# Tuning a nanobody against a Variovorax DUF2591 domain-containing protein

Target, the DUF2591 domain-containing protein: MQIADLSTVALDYWVARAEGLSPVITHEGGEAACRVDSSVYSPSSDWSQGGPLVERHRIMVAWNADHWIAGANSPLDDPRDRIWSGRTALIAAMRAHVASAFGDEV

Starting nanobody (VHH, 115 residues): QLQLVESGGGLVQAGGSMRLSCAASRNADLSYMGWHRQAPGKQRELVAKIIIVWITYADSVKGRFTISRDNTKNTVYLQMNSLKVEDTAVYYCAATEANSTDRYWGQGTQVTVSS

A model of the two together, with the target as the first chain:
Amino acid sequence: MQIADLSTVALDYWVARAEGLSPVITHEGGEAACRVDSSVYSPSSDWSQGGPLVERHRIMVAWNADHWIAGANSPLDDPRDRIWSGRTALIAAMRAHVASAFGDEV
Amino acid sequence: QLQLVESGGGLVQAGGSMRLSCAASRNADLSYMGWHRQAPGKQRELVAKIIIVWITYADSVKGRFTISRDNTKNTVYLQMNSLKVEDTAVYYCAATEANSTDRYWGQGTQVTVSS
Repeated sequence: MQIADLSTVALDYWVARAEGLSPVITHEGGEAACRVDSSVYSPSSDWSQGGPLVERHRIMVAWNADHWIAGANSPLDDPRDRIWSGRTALIAAMRAHVASAFGDEV
Repeated sequence: QLQLVESGGGLVQAGGSMRLSCAASRNADLSYMGWHRQAPGKQRELVAKIIIVWITYADSVKGRFTISRDNTKNTVYLQMNSLKVEDTAVYYCAATEANSTDRYWGQGTQVTVSS
């Protein structure tokens, strides 16, 4: 699956994998959720979870005309120097983080 | 395949100026465009880059070189002023499409600065 197509629970799952966590996908009442240690893990939609990741990984996040973008701007040629799009700031940021860990696909 | 075509290189005396251009072969969402250089016996190094609107320069060229782009032409420029012999290198254009880790490189253009 292309990183650029990840959203919601699938994106959260791979963010957990990038962080070295052990995520599971659950279905309750027909609603999928990504969980870590039984708690909902939703860094792509919950700023209290995603914000620390943006700061720790020095992820650049910006509004670009009609969508959000994220990436890094390092002095070296770094995989995180690529730009990833998203409907929200956290989606873009979490895509950029997953891509820095795994490349274009998971 | 995206192709990058550099132009503008050549021979120039120290203290002179030169402008490099790099055009993309097709319309693409290029989130990254930049210039790298490789001097004889050295590794290729970043000279300047633009990521969307954010510009970064190598310390060795700050104040002397200016990167810019024309989004309507998918073209990036490098204006090189106050050239030094140490700036002698093959200059490569680089670009990345958004939502991809793939990077495209030009064939390179020689810049030679004589004393």

The site combines target strand residues, including Met60, Ile69, Trp84 and Ser85, with a loop carrying Asp77, Asp81, Arg82 and Ile83. The target's Ala4 and Asp104 also belong to it. In the starting model, the binder's CDR2 covers the Met60 and Ile69 side, CDR3 runs along Arg82 to Ser85, and CDR1 meets Ile83.

Numbering is sequential along each chain and follows no antibody scheme. All structures and outcomes here are computed, with none measured by experiment. Each mutant is compared with the parent sequence, meaning the best design up to that point.

## Charged residues in CDR3 and CDR2

D102K with R103L vs. the parent sequence: predicted to be stronger. In CDR3, Asp102 sits near the like charge of target Asp104, whereas Lys102 makes no lasting contact. Binder Arg103 forms a salt bridge with target Asp77 but lies close to target Arg82, which Leu103 only grazes. Binder Thr101 also loses its packing against target Trp84. Relief of charge repulsion may explain the gain, though this mutant cannot separate the edits. Both are carried forward.

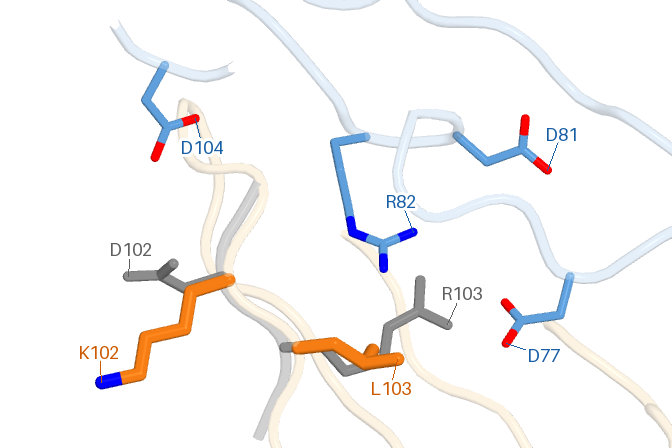
D102K and R103L near target Asp77, Arg82 and Asp104, with old side chains gray, new ones orange and target residues blue. Here and below, any dashes link polar atoms that lie close in one sampled model; the text follows the consensus of the predictions, so the two can differ.

The K49R mutant, modelled in complex with the target, is seemingly a weaker binder. Lys49 in CDR2 pairs with target Asp81 and hydrogen-bonds to the backbone of target Ser74. The mutant cannot be placed reliably, so it is only an inference that arginine's broader head fits less well despite keeping the charge.

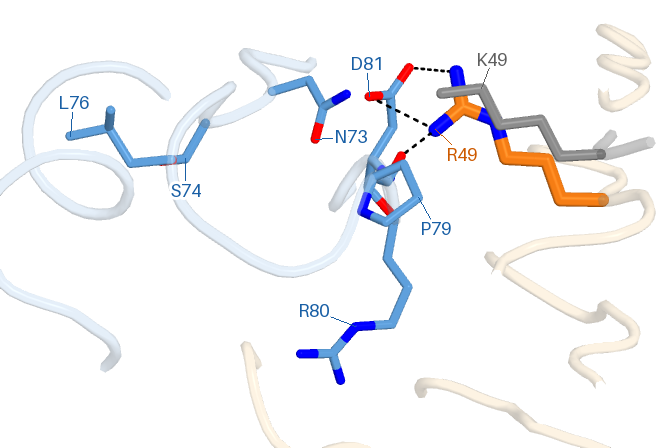
K49R beside target Asn73, Ser74 and Asp81.

## Polar contacts across the CDRs

With T96W and S100Y, the binder is predicted to underperform the parent sequence by a wide margin. In CDR3, Thr96 hydrogen-bonds to and rests against target Arg82, while Ser100 only brushes the target. Two large aromatics may crowd this loop, but the model offers no dependable arrangement to check that against.

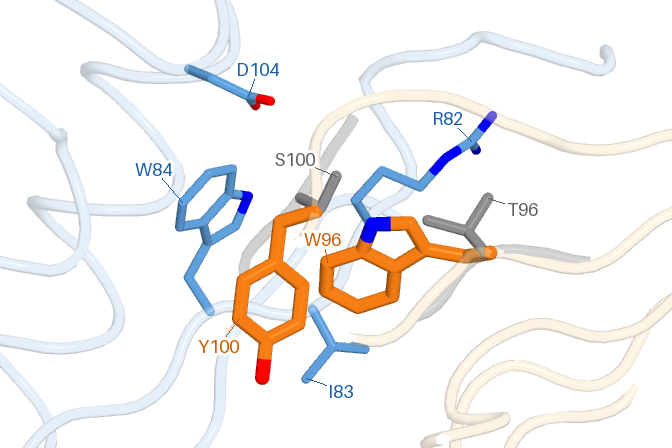
T96W and S100Y laid onto the parent's pose, near target Arg82, Trp84 and Asp104.

Y32R with N99M is expected to weaken binding greatly. In the parent, CDR1 Tyr32 hydrogen-bonds to target Asp77. CDR3 Asn99 nestles against target Ala4 and Trp84, pairs backbones with Ile83, and hydrogen-bonds to both the backbone and side chain of Ser85. Methionine lacks the amide for those Ser85 bonds, although the mutant's placement is uncertain and either edit could be responsible.

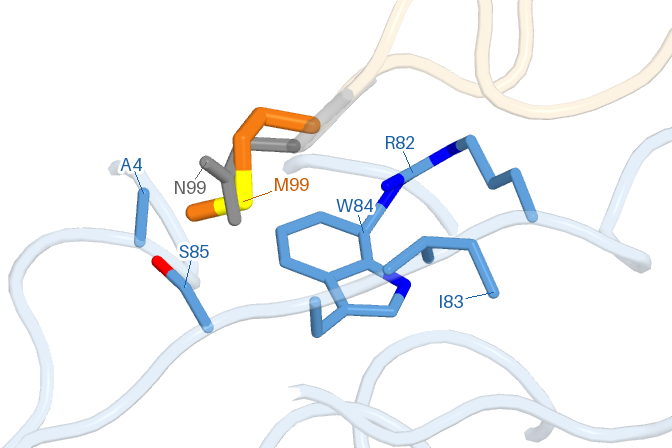
N99M among target Ala4, Ile83, Trp84 and Ser85.

What Y32F with K49E produces is much weaker predicted binding. Phenylalanine drops the hydroxyl that can bond to target Asp77, and glutamate puts a negative charge where lysine pairs with target Asp81. Both plausibly suit this acidic loop poorly, but no trustworthy complex emerges to tell them apart.

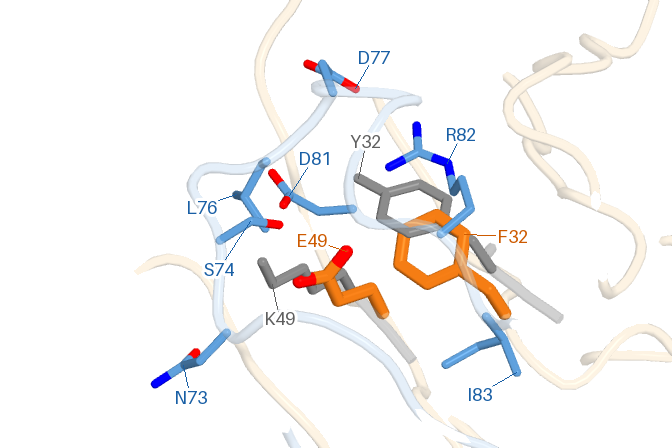
Y32F and K49E near target Ser74, Asp77 and Asp81.

T56I vs. the parent sequence: weaker in the prediction. Thr56 in CDR2 hydrogen-bonds to target Asn73. Isoleucine keeps the branched shape without the hydroxyl, which suggests that the bond matters, though the mutant's own contacts are unresolved.

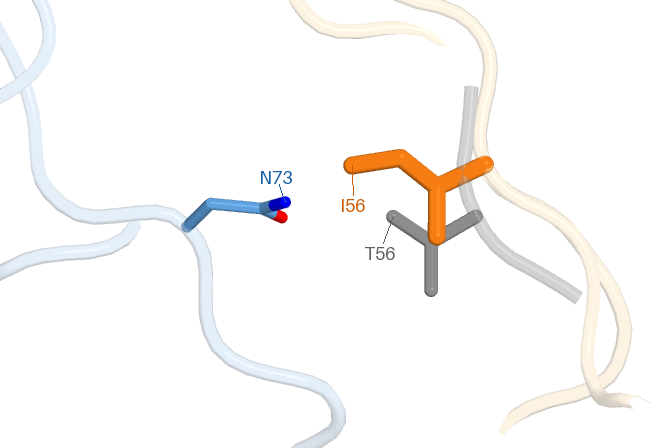
T56I next to target Asn73.

Modelled with the target, the mutant carrying K49P and S100I appears to be a far weaker binder. Proline cannot reproduce lysine's links to target Ser74 and Asp81 and may distort the CDR2 backbone, while isoleucine adds bulk at a lightly engaged CDR3 position. With no settled binding mode, the share of each edit is unknown.

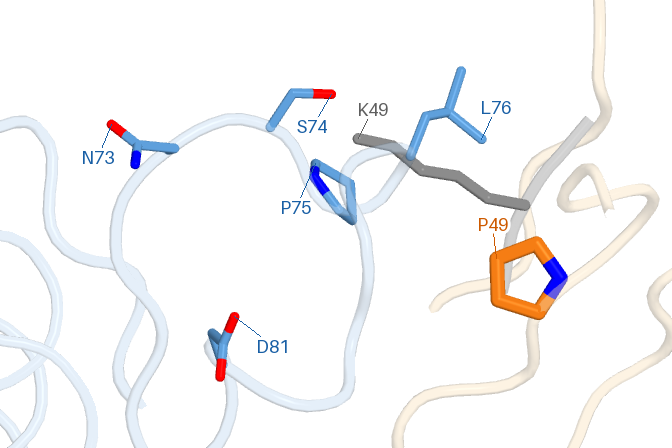
K49P beside target Ser74, Pro75 and Asp81.

## CDR3 along target Arg82 and Ile83

With T96I alone, the binder is predicted to underperform the parent sequence. The edit removes the hydroxyl that bonds to target Arg82, and the model finds no convincing fit. Presumably nothing in this mutant makes up for that bond.

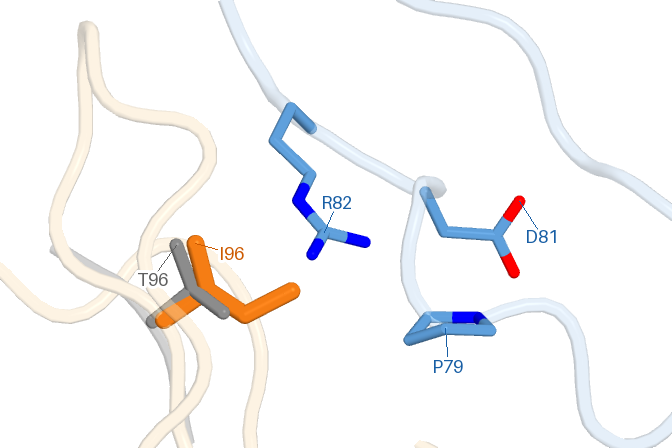
T96I near target Pro79, Asp81 and Arg82.

T96I with A98L is expected to improve binding. Binder Ala98 hardly reaches target Ile83, but Leu98 lies against both Ile83 and Ser85, and binder Ile96 now rests on target Asp81 and Arg82. The nanobody shifts: its Thr101 gains packing against target Arg82, while its Lys49 and Ile51 let go of target Ser74 and Asn73, respectively.

Only A98L separates this mutant from the previous one, so leucine makes the difference in the Ile96 background, probably by covering surface that alanine is too short to reach. Both edits join the parent sequence.

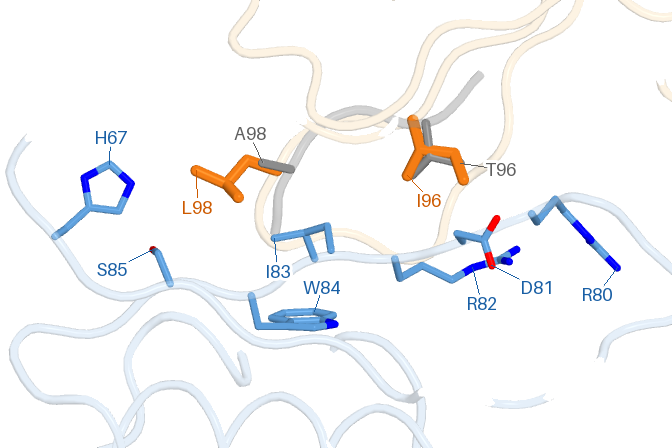
T96I and A98L along target Asp81, Arg82, Ile83 and Ser85.

## CDR2 over the target's Met60 patch

What K49R with W54Y produces is weaker computed binding. Binder Arg49 trades the salt bridge with target Asp81 for one with Asp78, and comes near the like charge of target Arg80. Binder Trp54 covers target Met60, Ala62 and Ile69, whereas the smaller Tyr54 holds no stable contact. Either change could contribute.

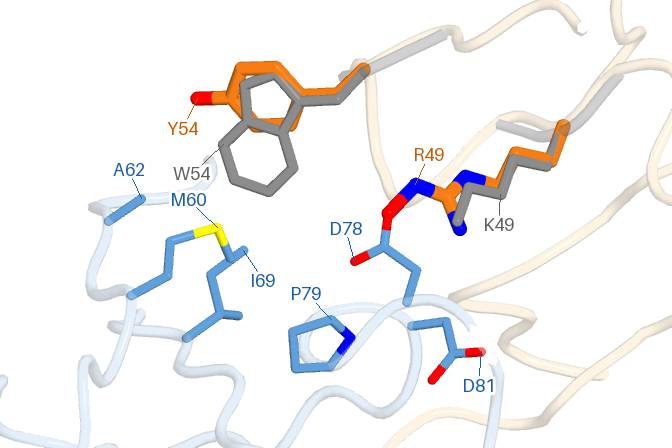
K49R and W54Y with target Met60, Ile69, Asp78 and Asp81.

W54R with I96T vs. the parent sequence: predicted to be weaker. Binder Arg54 keeps only Met60 of the target's hydrophobic patch, while binder Thr96 regains its hydrogen bond to target Arg82. The nanobody moves, restoring its Lys49 bond to target Ser74 and bringing its His36 against target Asp77. In exchange, its Tyr32 leaves target Asp81 and its Thr101 loses a backbone bond to target Arg82.

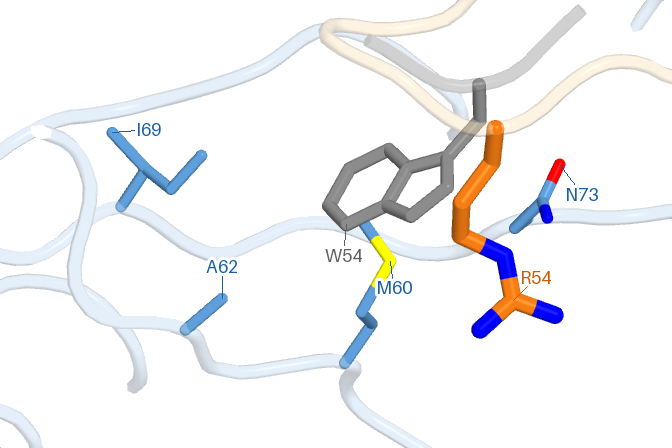
W54R near target Met60, Ala62, Ile69 and Asn73.

The W54R single mutant, modelled on the target, also seems a weaker binder than the parent sequence. Here arginine makes no persistent contact at all. This isolates position 54 and suggests that target Met60, Ala62 and Ile69 prefer a broad, nonpolar ring to a flexible, charged chain. The binder keeps Trp54.

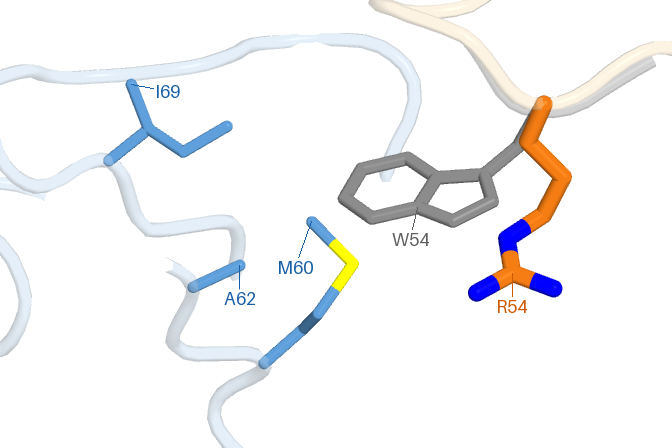
W54R with target Met60, Ala62 and Ile69.

## The CDR3 tip and target Asp104

Given N99H and S100G, the binder is predicted to fall far short of the parent sequence. In this parent, Ser100 hydrogen-bonds to target Asp104, next to the bonds from binder Asn99 to target Ile83 and Ser85. Histidine may not match the amide's geometry, and glycine removes a hydroxyl while loosening the loop. The modelled complex is too uncertain to confirm either idea.

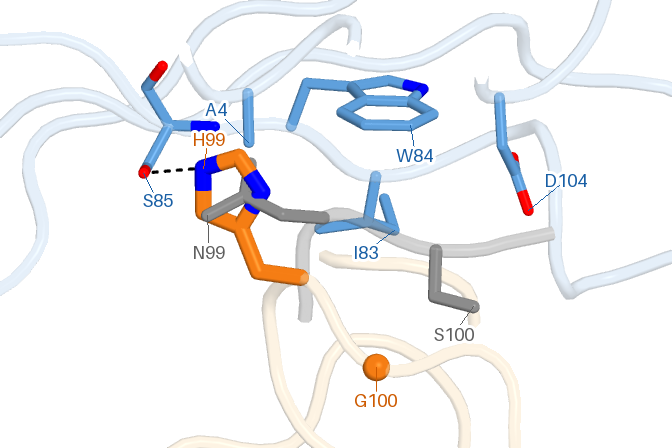
N99H and S100G near target Trp84, Ser85 and Asp104.

K49Y with T101V is expected to weaken binding sharply. Binder Tyr49 loses the salt bridge to target Asp81 and finds no regular partner. Binder Val101 keeps threonine's packing against target Arg82, Gly103 and Asp104, along with the backbone bond to Arg82. However, the hydrogen bonds from binder positions 100 and 101 to Asp104 disappear. Since that packing survives, the polar losses at the two sites are the likelier cause.

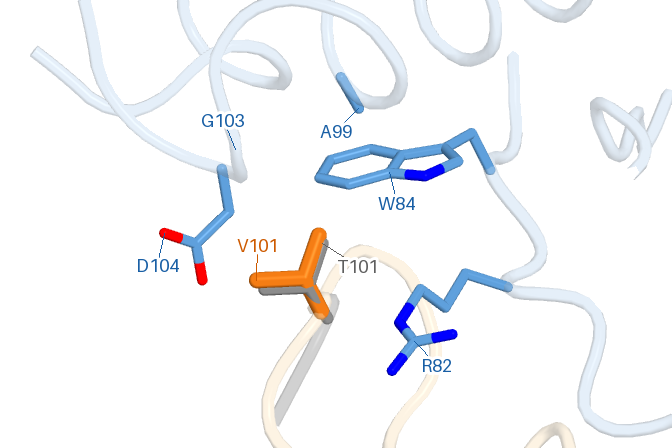
T101V among target Arg82, Gly103 and Asp104.

What T101Y produces is far weaker predicted binding. Binder Thr101 tucks against target Arg82, Gly103 and Asp104, bonding to Asp104 through both backbone and side chain. Tyrosine also has a hydroxyl, but probably holds it too far out on too large a ring. The mutant has no well-defined position on the target.

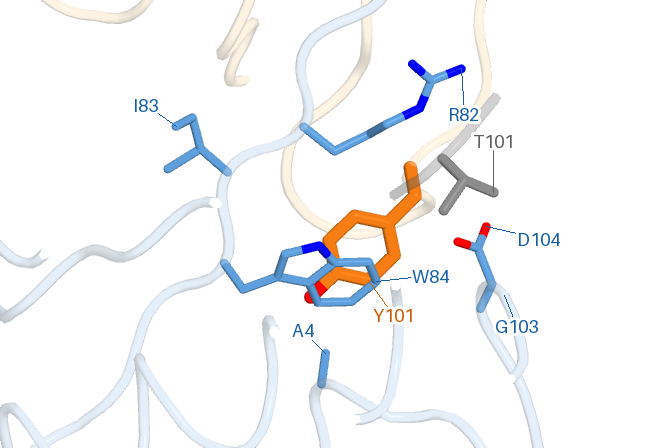
T101Y laid onto the parent's pose, near target Arg82, Gly103 and Asp104.

## Around target Asp81

I51Y vs. the parent sequence: much weaker by prediction. Ile51 in CDR2 sits against target Asp81 and Ile83. Tyrosine keeps both and adds target Met60, while binder Leu98 loses touch with target Ser85. These contacts do not readily explain so large a drop.

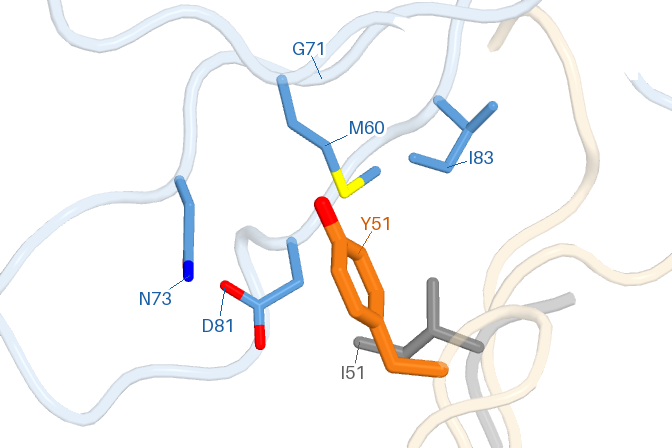
I51Y with target Met60, Asp81 and Ile83.

The L103R mutant, modelled in the complex, is seemingly a stronger binder. Leu103 in CDR3 has no consistent partner, whereas arginine forms salt bridges with target Asp77 and Asp81, apparently outweighing its closeness to target Arg82. The edit is kept. Because it restores the starting residue, it hints that D102K drove the first mutant's gain, although the binder has shifted since then.

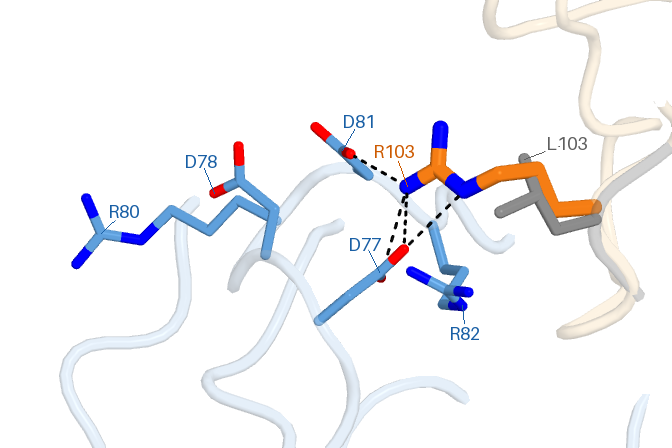
L103R near target Asp77, Asp81 and Arg82.

## The whole interface

The top-ranked design of the series: QLQLVESGGGLVQAGGSMRLSCAASRNADLSYMGWHRQAPGKQRELVAKIIIVWITYADSVKGRFTISRDNTKNTVYLQMNSLKVEDTAVYYCAAIELNSTKRYWGQGTQVTVSS

It differs from the start by T96I, A98L and D102K. It is predicted to bind far better, with moderate confidence in the modelled interface.

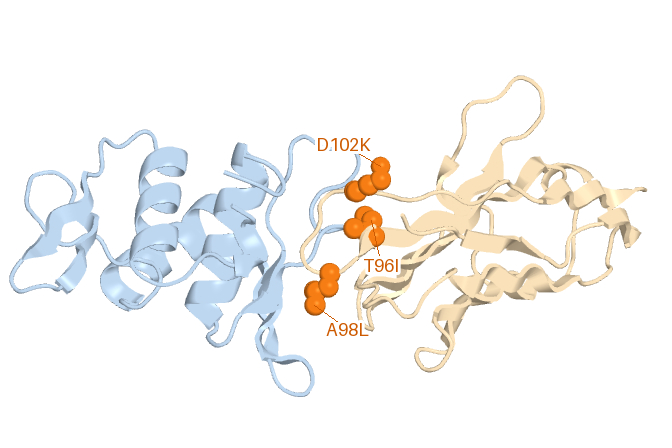
The final complex, with the target pale blue, the binder pale orange and the side chains that differ from the start as orange spheres.

The predictions favor a binder that surrounds target Ile83 with aliphatic side chains (Ile51, Ile52 and Leu98) and lays Trp54 on the target's Met60 patch. Binder Ile96 is favored only alongside Leu98. At the CDR3 tip they favor compact hydrogen-bonding residues, with Asn99 facing target Ser85 and Thr101 facing target Asp104. They also favor keeping Thr56 in CDR2.

For charge, the preferred binder offers Lys49 to target Asp81 and Arg103 to target Asp77 and Asp81, and probably avoids an acid at position 102. The models argue against bulky aromatics at binder positions 51 and 101, arginine at 54 and, on evidence from paired edits only, aromatics at 96 and 100. Every mutant that replaces Lys49 ranks lower, even when the positive charge is kept.